# Nanobody design against a YdeI/OmpD-associated family protein

The target is a YdeI/OmpD-associated family protein from a Candidatus Woesearchaeota archaeon.

Target sequence: MVTKDEAKRYLCDAAPEQCFWINNGPILKNIEELANALPGMAEDTFRHHVNNEKNDFSSWVRDVIGDQKLANELASSKNRDSALKKIRNRLNSLKKKAG

Starting nanobody, numbered sequentially along the chain: QVQLVESGGGLVQAGGSLRLSCAASRRISSINAMAWFRQAPGKEREFVAKIVTSGDYTTYGDSVKGRFTISRDKGKNTVYLQMDSLKPEDTAVYYCAASDYSYGRLTAKNVDYWGQGTQVTVSS

Predicted structure:
């Protein structure tokens, strides 16, 4: 149950110092860039951010993007393919709502 | 176990310059950022500057922006702080810091490794 304004906000770029710094990888500005980065991400890089101790992608989406629903779904994702599917489904939903 | 070793501190007159260095005792594969904090007597540690190790993105505390420059030596896990136009209020112990955090502000709570500190004293 996301409003049009919320959907637009969740799709926007983060402020420069709030962008995501992938370990040994690119800087991500928004959730679409995260989705684009996941298919080619090395397993070691993914495990740096997502492991038994933390999920940096979930934390970033919650703290910076502000999309609590997506953040919760990512928190339960233990592998790259699951995370990618959830982000892509969310992106499709948000883009439709934003118009 | 990683040790961060600062050097380059000392006594300098207001308006002067110093260059601090910080070296890691060995490579740290989990580090996304290195930074400098400082602590004046009776105050909490204050963020000074950071550099993100992938892409050389830098940020600065408001009180030092335009006067201090953080940089790094890519192959050696060494970070530098060039301090210009020093003021007496820059007097503090300067700590090197390293963290694997991935976004947002680097705070004392998300620093993984601290150096022992190096004293900088700026006389008027």

All structures and binding effects here are computed rather than measured, and may be mistaken.

Design 1. The binder's CDR2 takes asparagine in place of Ser54 and arginine in place of Tyr57. Ser54 grazes the target around Trp21 and Ile27, while Tyr57 rests on target Trp21 and hydrogen-bonds to the Pro16 backbone. The pair is predicted to impair binding, so the starting design remains the running best. No reliable complex emerges, though losing an aromatic partner for Trp21 may contribute.

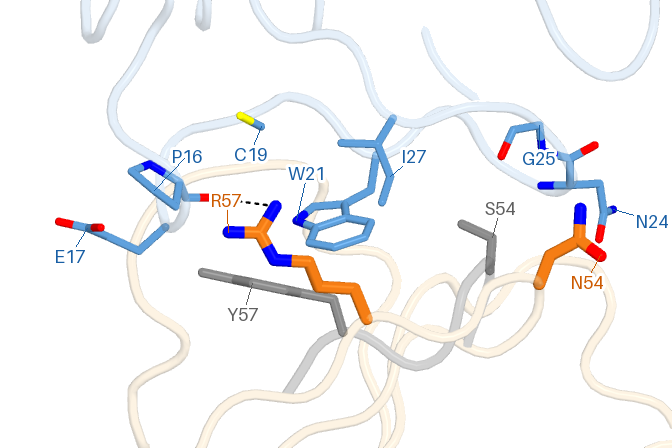
Arginine in place of Tyr57 and asparagine in place of Ser54, near target Pro16, Trp21 and Ile27, with old side chains gray, new ones orange and target residues blue. Here and below, any dashes link polar atoms that lie close in one sampled model; the text goes by what most predictions agree on, which may be fewer bonds.

Design 2. CDR1 receives glutamate in place of Ser30, which brushes target His48, and tyrosine in place of Asn32, which lies against target Asn23 and hydrogen-bonds to it. This is expected to reduce affinity, and neither substitution is kept. The binder's placement is uncertain, but a bulky ring may be unable to reproduce the pairing of two asparagine amides.

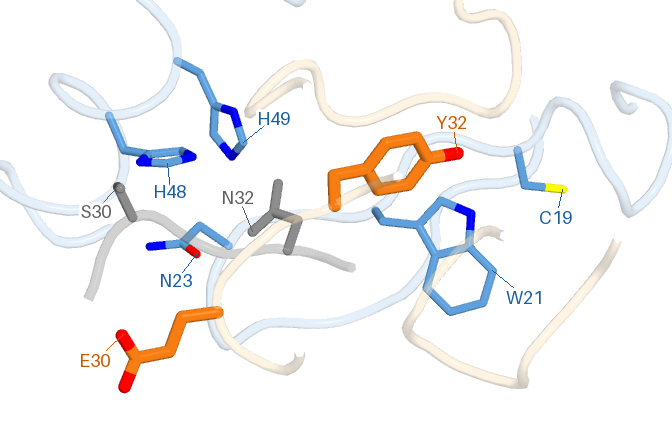
Tyrosine in place of Asn32 and glutamate in place of Ser30, with target Asn23, His48 and His49.

Design 3. The substitutions are valine in place of Ala33 in CDR1 and arginine in place of Tyr101 in CDR3. Ala33 has no lasting target contact, while Tyr101 leans on target Trp21. The combination is predicted to be beneficial and becomes the running best. Val33 now reaches Trp21, which Arg101 only skims and binder Tyr57 no longer leans on. Binder Ser54 gains contact with target Ile27 and a hydrogen bond to the Gly25 backbone. Valine's extra methyl groups plausibly cover the indole ring, though either substitution could be responsible.

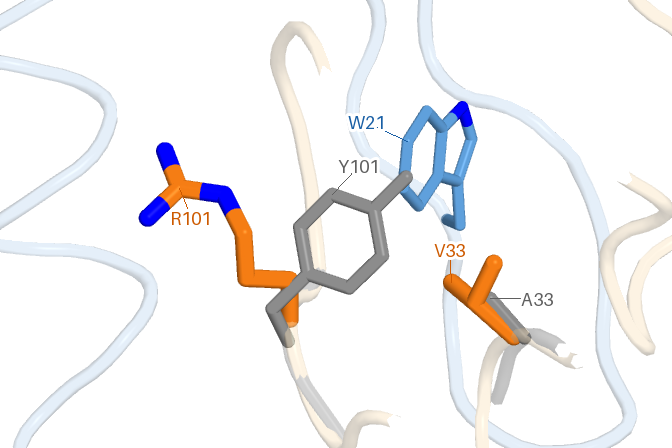
Arginine in place of Tyr101 and valine in place of Ala33, beside target Trp21.

Design 4. This design has phenylalanine in place of Ile31, which lightly touches target Asn23, and tyrosine in place of Asn32, which hydrogen-bonds to that residue. It is predicted to be strongly deleterious and is dropped. No dependable pose is found. Neighboring aromatic rings may crowd the target's polar Asn23 loop.

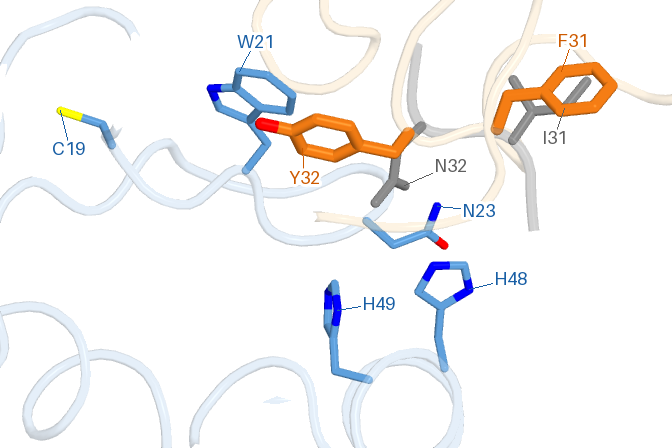
Tyrosine in place of Asn32 and phenylalanine in place of Ile31, laid onto the earlier pose near target Asn23 and His48.

Design 5. The binder gets arginine in place of Lys50, lysine in place of Ser102 and histidine in place of Arg105. Lys50 lies on target Trp21, and Arg105 grazes target Glu17. Ser102 sits against target Phe20 and Asp56, hydrogen-bonds to His49 and Asp56, and pairs its backbone with that of Trp21. The set is predicted to be harmful, leaving design 3 the running best. Lys102 forms a salt bridge with Asp56 but comes close to the target's positively charged Lys54. His105 settles against Glu17, Arg50 largely leaves Trp21, and binder Tyr103 loses target Ser59 while gaining Gln18. Charge repulsion and crowding at position 102 may outweigh the salt bridge.

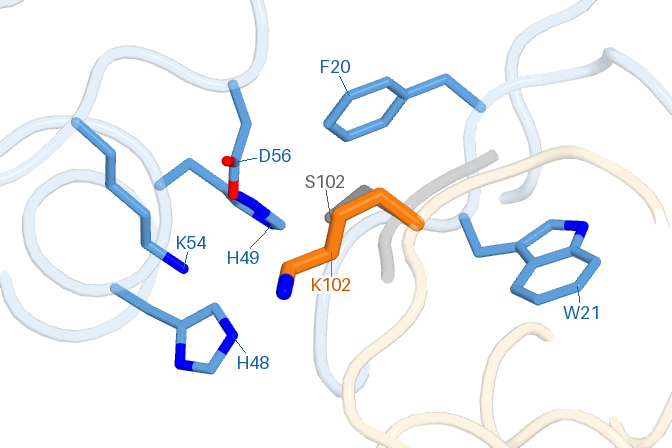
Lysine in place of Ser102, among target Phe20, His49, Lys54 and Asp56.

Design 6. CDR3 takes alanine in place of Ser102, tryptophan in place of Tyr103 and isoleucine in place of Leu106. Ser102 has the contacts just described, and Leu106 has no persistent ones. Tyr103 nestles among target Phe20, Ser59, Trp60, Asp63 and Val64, hydrogen-bonding to Asp63 and the Ser59 backbone. Together the substitutions are expected to enhance affinity, and all enter the running best. Ala102 keeps the packing and backbone pairing without serine's side-chain bonds. Trp103 gives up tyrosine's bonds and the Asp63 contact, but touches and hydrogen-bonds to target Gln18. Ile106 stays clear of the target, and the backbone of binder Asp100 gains a bond to target Lys54. The larger ring probably fills this partly hydrophobic pocket better.

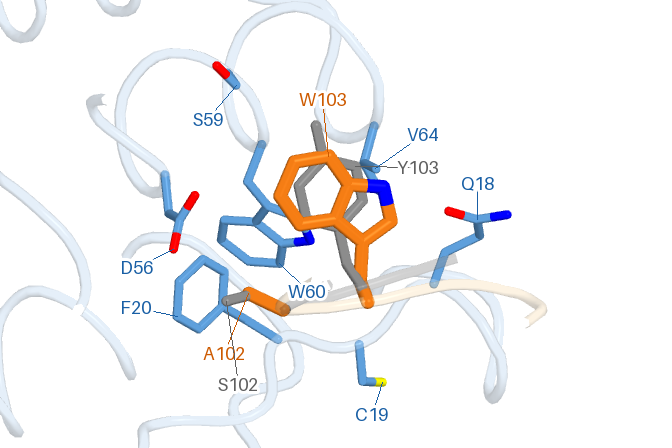
Tryptophan in place of Tyr103 and alanine in place of Ser102, with target Gln18, Phe20, Asp56, Trp60 and Val64.

Design 7. Here the binder carries isoleucine in place of Thr59 and serine in place of Gly104. Thr59 just reaches target Glu17, and Gly104 makes a main-chain hydrogen bond with it. Binding is predicted to be greatly impaired, so design 6 stands. The complex cannot be modelled with confidence. Glycine may allow a close approach or backbone shape that a side chain hinders.

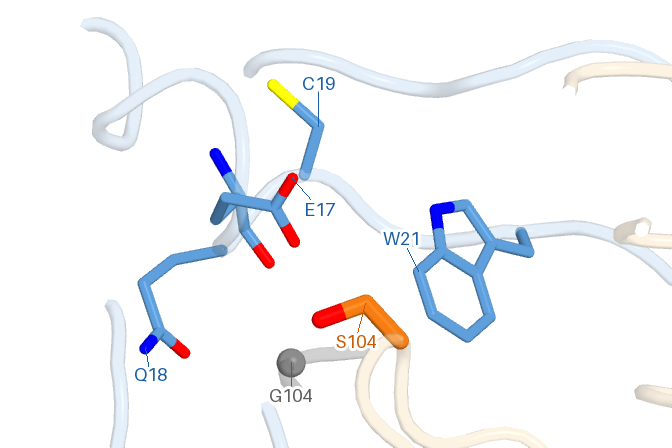
Serine in place of Gly104, laid onto the earlier pose near target Glu17 and Gln18.

Design 8. The binder has arginine in place of Ser54, serine in place of Thr59 and leucine in place of Ala102. Ser54 by now fits against target Trp21 and Ile27 and bonds to the Ile22 backbone. Thr59 skims target Glu17, and Ala102 lies against target Phe20 and Asp56. A large reduction in affinity is expected, and none is retained. No convincing pose results, perhaps because arginine and leucine overfill close-fitting sites.

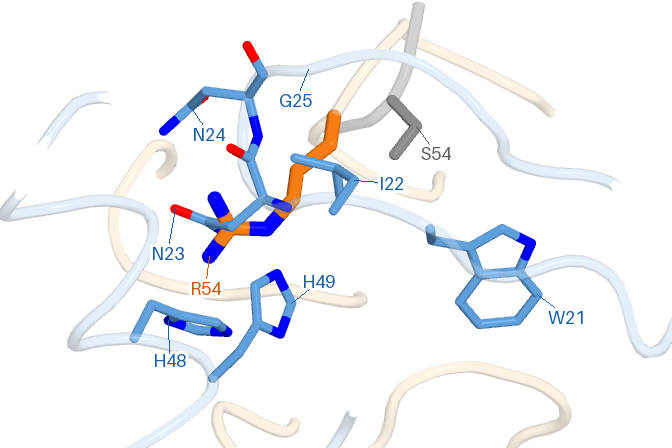
Arginine in place of Ser54, superposed on the earlier pose by target Trp21, Ile22 and Asn24.

Design 9. Asparagine in place of Ser30 and glutamate in place of Asp100 accompany arginine in place of Ser54. The backbones of Ser30 and Asp100 hydrogen-bond to target His48 and Lys54 respectively, and binder Ser54 to the target's Ile22 backbone. This trio is predicted to be very harmful and is discarded. The binding mode is again unresolved. Arg54, shared with design 8, is a suspect but is not tested alone.

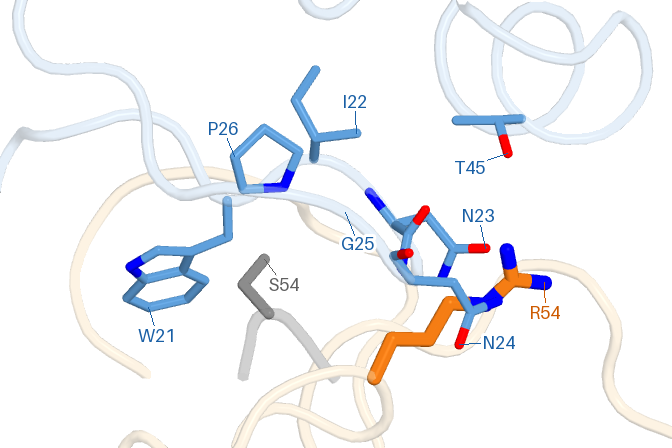
Arginine in place of Ser54, overlaid on the earlier pose with target Trp21, Ile22 and Gly25.

Design 10. The only substitution is valine in place of Ala108, a CDR3 residue with no stable target contact. It is predicted to be helpful and joins the running best. Val108 also stays off the target. Elsewhere, the backbone of binder Ile31 gains a hydrogen bond to target Asn23, while that of binder Ser29 loses its bonds to Asn23 and Asn24. These contacts do not explain the gain, which may be an indirect effect on loop shape.

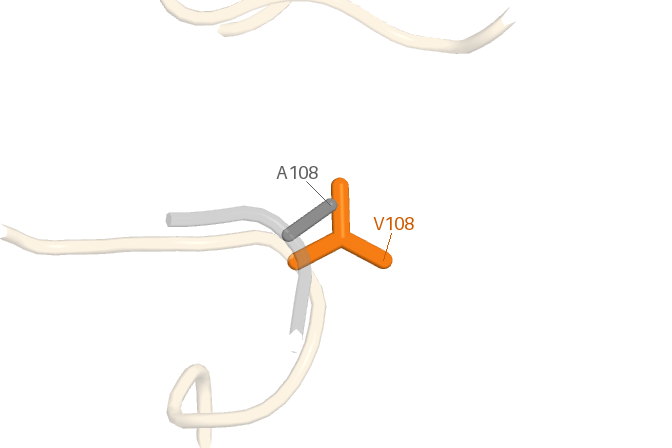
Valine in place of Ala108, with no target residue close enough to be drawn.

Design 11. The binder takes leucine in place of Tyr57, isoleucine in place of Gly104 and lysine in place of Arg105. Tyr57 now covers target Trp21 and Ile27 and hydrogen-bonds to Glu17. Gly104 bonds to the Glu17 backbone, and Arg105 brushes the same residue. The result is predicted to be highly deleterious, so design 10 stays the running best. No trustworthy complex is obtained. Leucine lacks tyrosine's hydroxyl, and isoleucine may obstruct the backbone approach to Glu17.

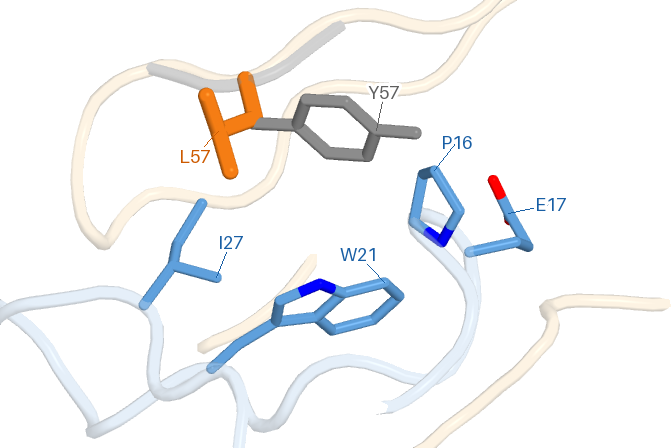
Leucine in place of Tyr57, laid onto the earlier pose beside target Glu17, Trp21 and Ile27.

Design 12. The substitutions are leucine in place of Asn32 and lysine in place of Thr59. Asn32 hydrogen-bonds to target Asn23 and the Trp21 backbone, while Thr59 grazes target Glu17. They are expected to reduce affinity sharply and are not carried forward. Leu32 touches target Asn23, His48 and His49 without hydrogen bonding, and Lys59 still only skims Glu17. Binder Ile31, Lys50 and Asp100 also lose interactions. Nonpolar contact seems a poor exchange for asparagine's amide here.

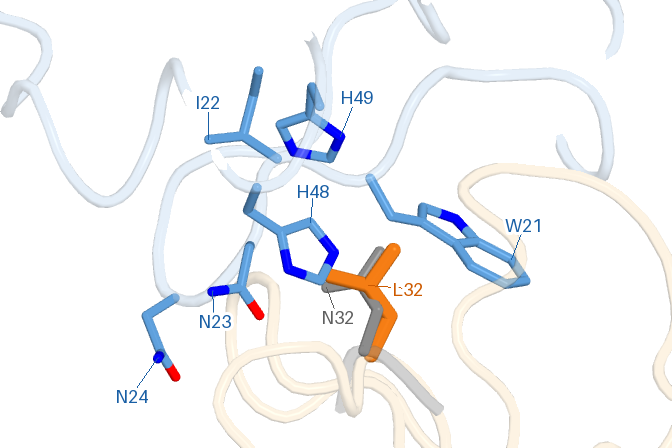
Leucine in place of Asn32, with target Trp21, Asn23, His48 and His49.

Design 13. This design combines tyrosine in place of Asn32, asparagine in place of Tyr57 and methionine in place of Arg101. On the target, Asn32 bonds to Trp21 and Asn23, Tyr57 engages Glu17, Trp21 and Ile27, and Arg101 grazes Trp21. The combination is predicted to impair binding severely and is set aside. Tyr32 makes no lasting contact, Asn57 only brushes Ile27, and Met101 stays marginal. Binder Lys50 loses Trp21 and its salt bridge to Glu17, and binder Thr53 its bond to the target's Asn24 backbone. Weakening both the CDR1 and CDR2 anchors probably explains the decline.

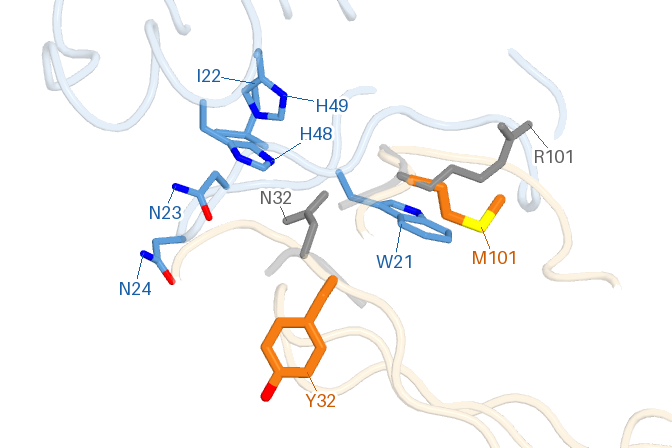
Tyrosine in place of Asn32 and methionine in place of Arg101, near target Trp21 and Asn23.

Design 14. The binder receives asparagine in place of Ser54, serine in place of Gly55 and serine in place of Asp100. Ser54 fits against target Trp21, Ile22 and Ile27, Gly55 skims target Gly25, and Asp100 forms a salt bridge and backbone bond with target Lys54. The predicted effect is strongly harmful, and the running best is unchanged. Asn54 merely grazes target Asn23 and Asn24, Ser55 has no steady partner, and Ser100 only brushes Lys54 and Asp56. Binder Ile31, Asn32 and Thr53 lose hydrogen bonds too. A displaced CDR2 and the missing charge pair could both contribute.

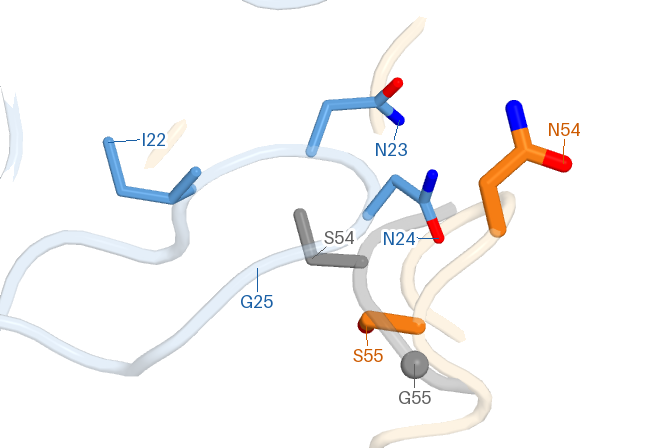
Asparagine in place of Ser54 and serine in place of Gly55, with the old binder laid onto the new pose near target Ile22 to Gly25.

Design 15. Glutamine in place of Ser54 is paired with valine in place of Gly104. The serine bonds to the target's Ile22 backbone, and the glycine to its Glu17 backbone. Affinity is expected to fall greatly, so neither is adopted. The binder finds no well-defined position, possibly because both sites lie too near the target's main chain for larger residues.

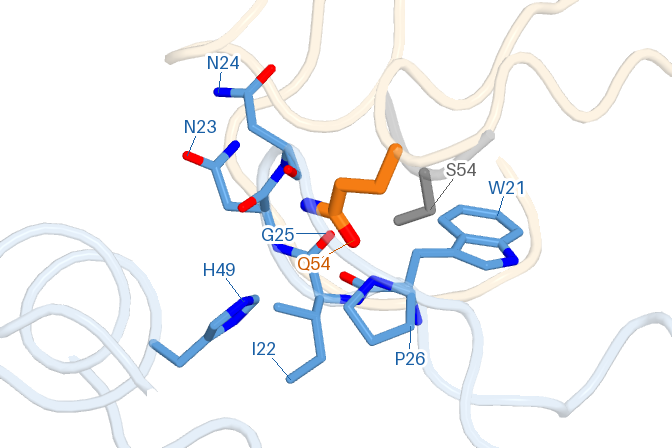
Glutamine in place of Ser54, laid onto the earlier pose by target Trp21, Ile22 and Gly25.

Design 16. The single substitution is leucine in place of Ala102, which touches target Phe20 and Asp56 and pairs with the Trp21 backbone. It is predicted to be markedly deleterious, and alanine stays. Leu102 keeps those contacts, but others shift. Binder Asn32 loses its Trp21 bond and its packing against Asn23, and bonds to target His48. Binder Ser54 switches from the target's Ile22 backbone to that of Gly25. The extra bulk probably pushes the binder out of its close fit.

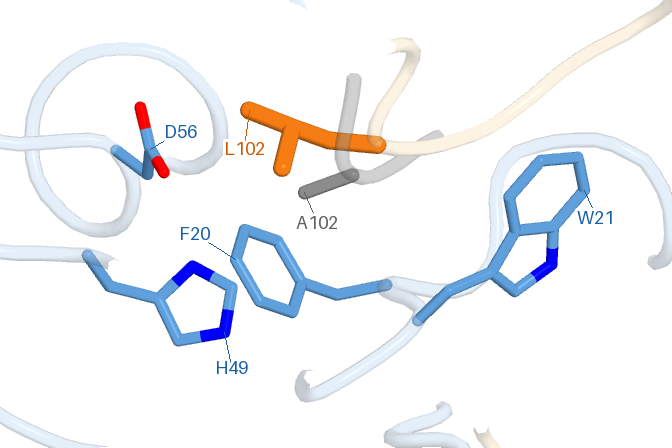
Leucine in place of Ala102, among target Phe20, Trp21, His49 and Asp56.

Design 17. The binder has tyrosine in place of Trp103, which contacts target Gln18, Phe20, Asp56, Ser59, Trp60 and Val64. This reversion is predicted to impair binding, so tryptophan is kept. Tyr103 recovers hydrogen bonds to Asp63 and the Ser59 backbone but leaves Gln18 and Asp56, and binder Asp100 loses its backbone bond to target Lys54. This isolates one substitution from design 6 and suggests that broad ring contact matters more here than the hydroxyl's bonds.

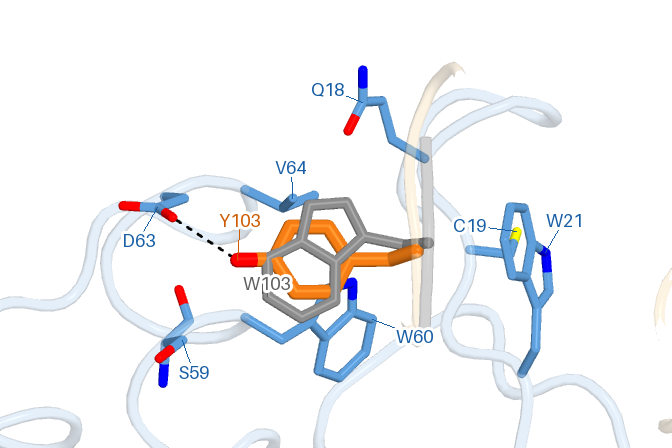
Tyrosine in place of Trp103, with target Gln18, Ser59, Trp60, Asp63 and Val64.

The best overall is design 10, which carries Val33, Arg101, Ala102, Trp103, Ile106 and Val108. It has a confidently modelled interface and is predicted to bind far better than the starting nanobody.

Final sequence: QVQLVESGGGLVQAGGSLRLSCAASRRISSINVMAWFRQAPGKEREFVAKIVTSGDYTTYGDSVKGRFTISRDKGKNTVYLQMDSLKPEDTAVYYCAASDRAWGRITVKNVDYWGQGTQVTVSS

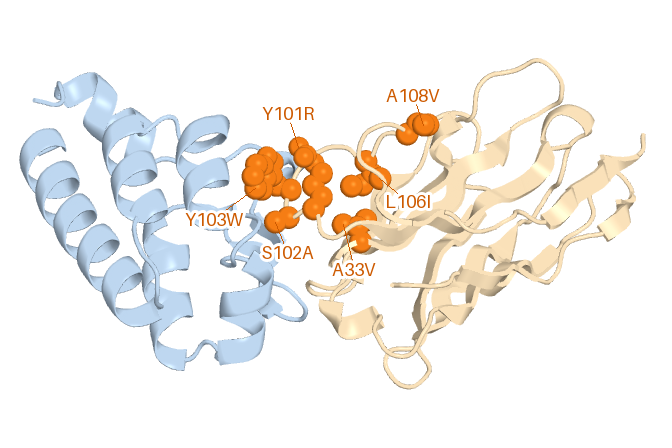
The whole final complex, with the target pale blue, the binder pale orange and side chains that differ from the start as orange spheres.

The predictions favor a binder that surrounds target Trp21 and fills the pocket by target Phe20, Trp60 and Val64. Binder Val33, Lys50, Val52, Ser54 and Tyr57 cover Trp21, while the pocket prefers tryptophan to tyrosine at binder position 103. Beside it, position 102 favors a small residue such as alanine, pairing its backbone with that of Trp21. Valine at 108 is favored without touching the target.

Around this core, the predictions favor a polar amide at binder position 32 for target Asn23, aspartate at 100 for target Lys54, and Lys50 and Tyr57 for target Glu17. Serine at 54 and glycine at 104 suit close approaches to the target's backbone. The changes to avoid are bulk at binder positions 54, 102 and 104, aromatic or aliphatic replacements for Asn32, and loss of the Tyr57 ring. Of these, only leucine at 102 is tested alone, so the rest are inferences from combined substitutions.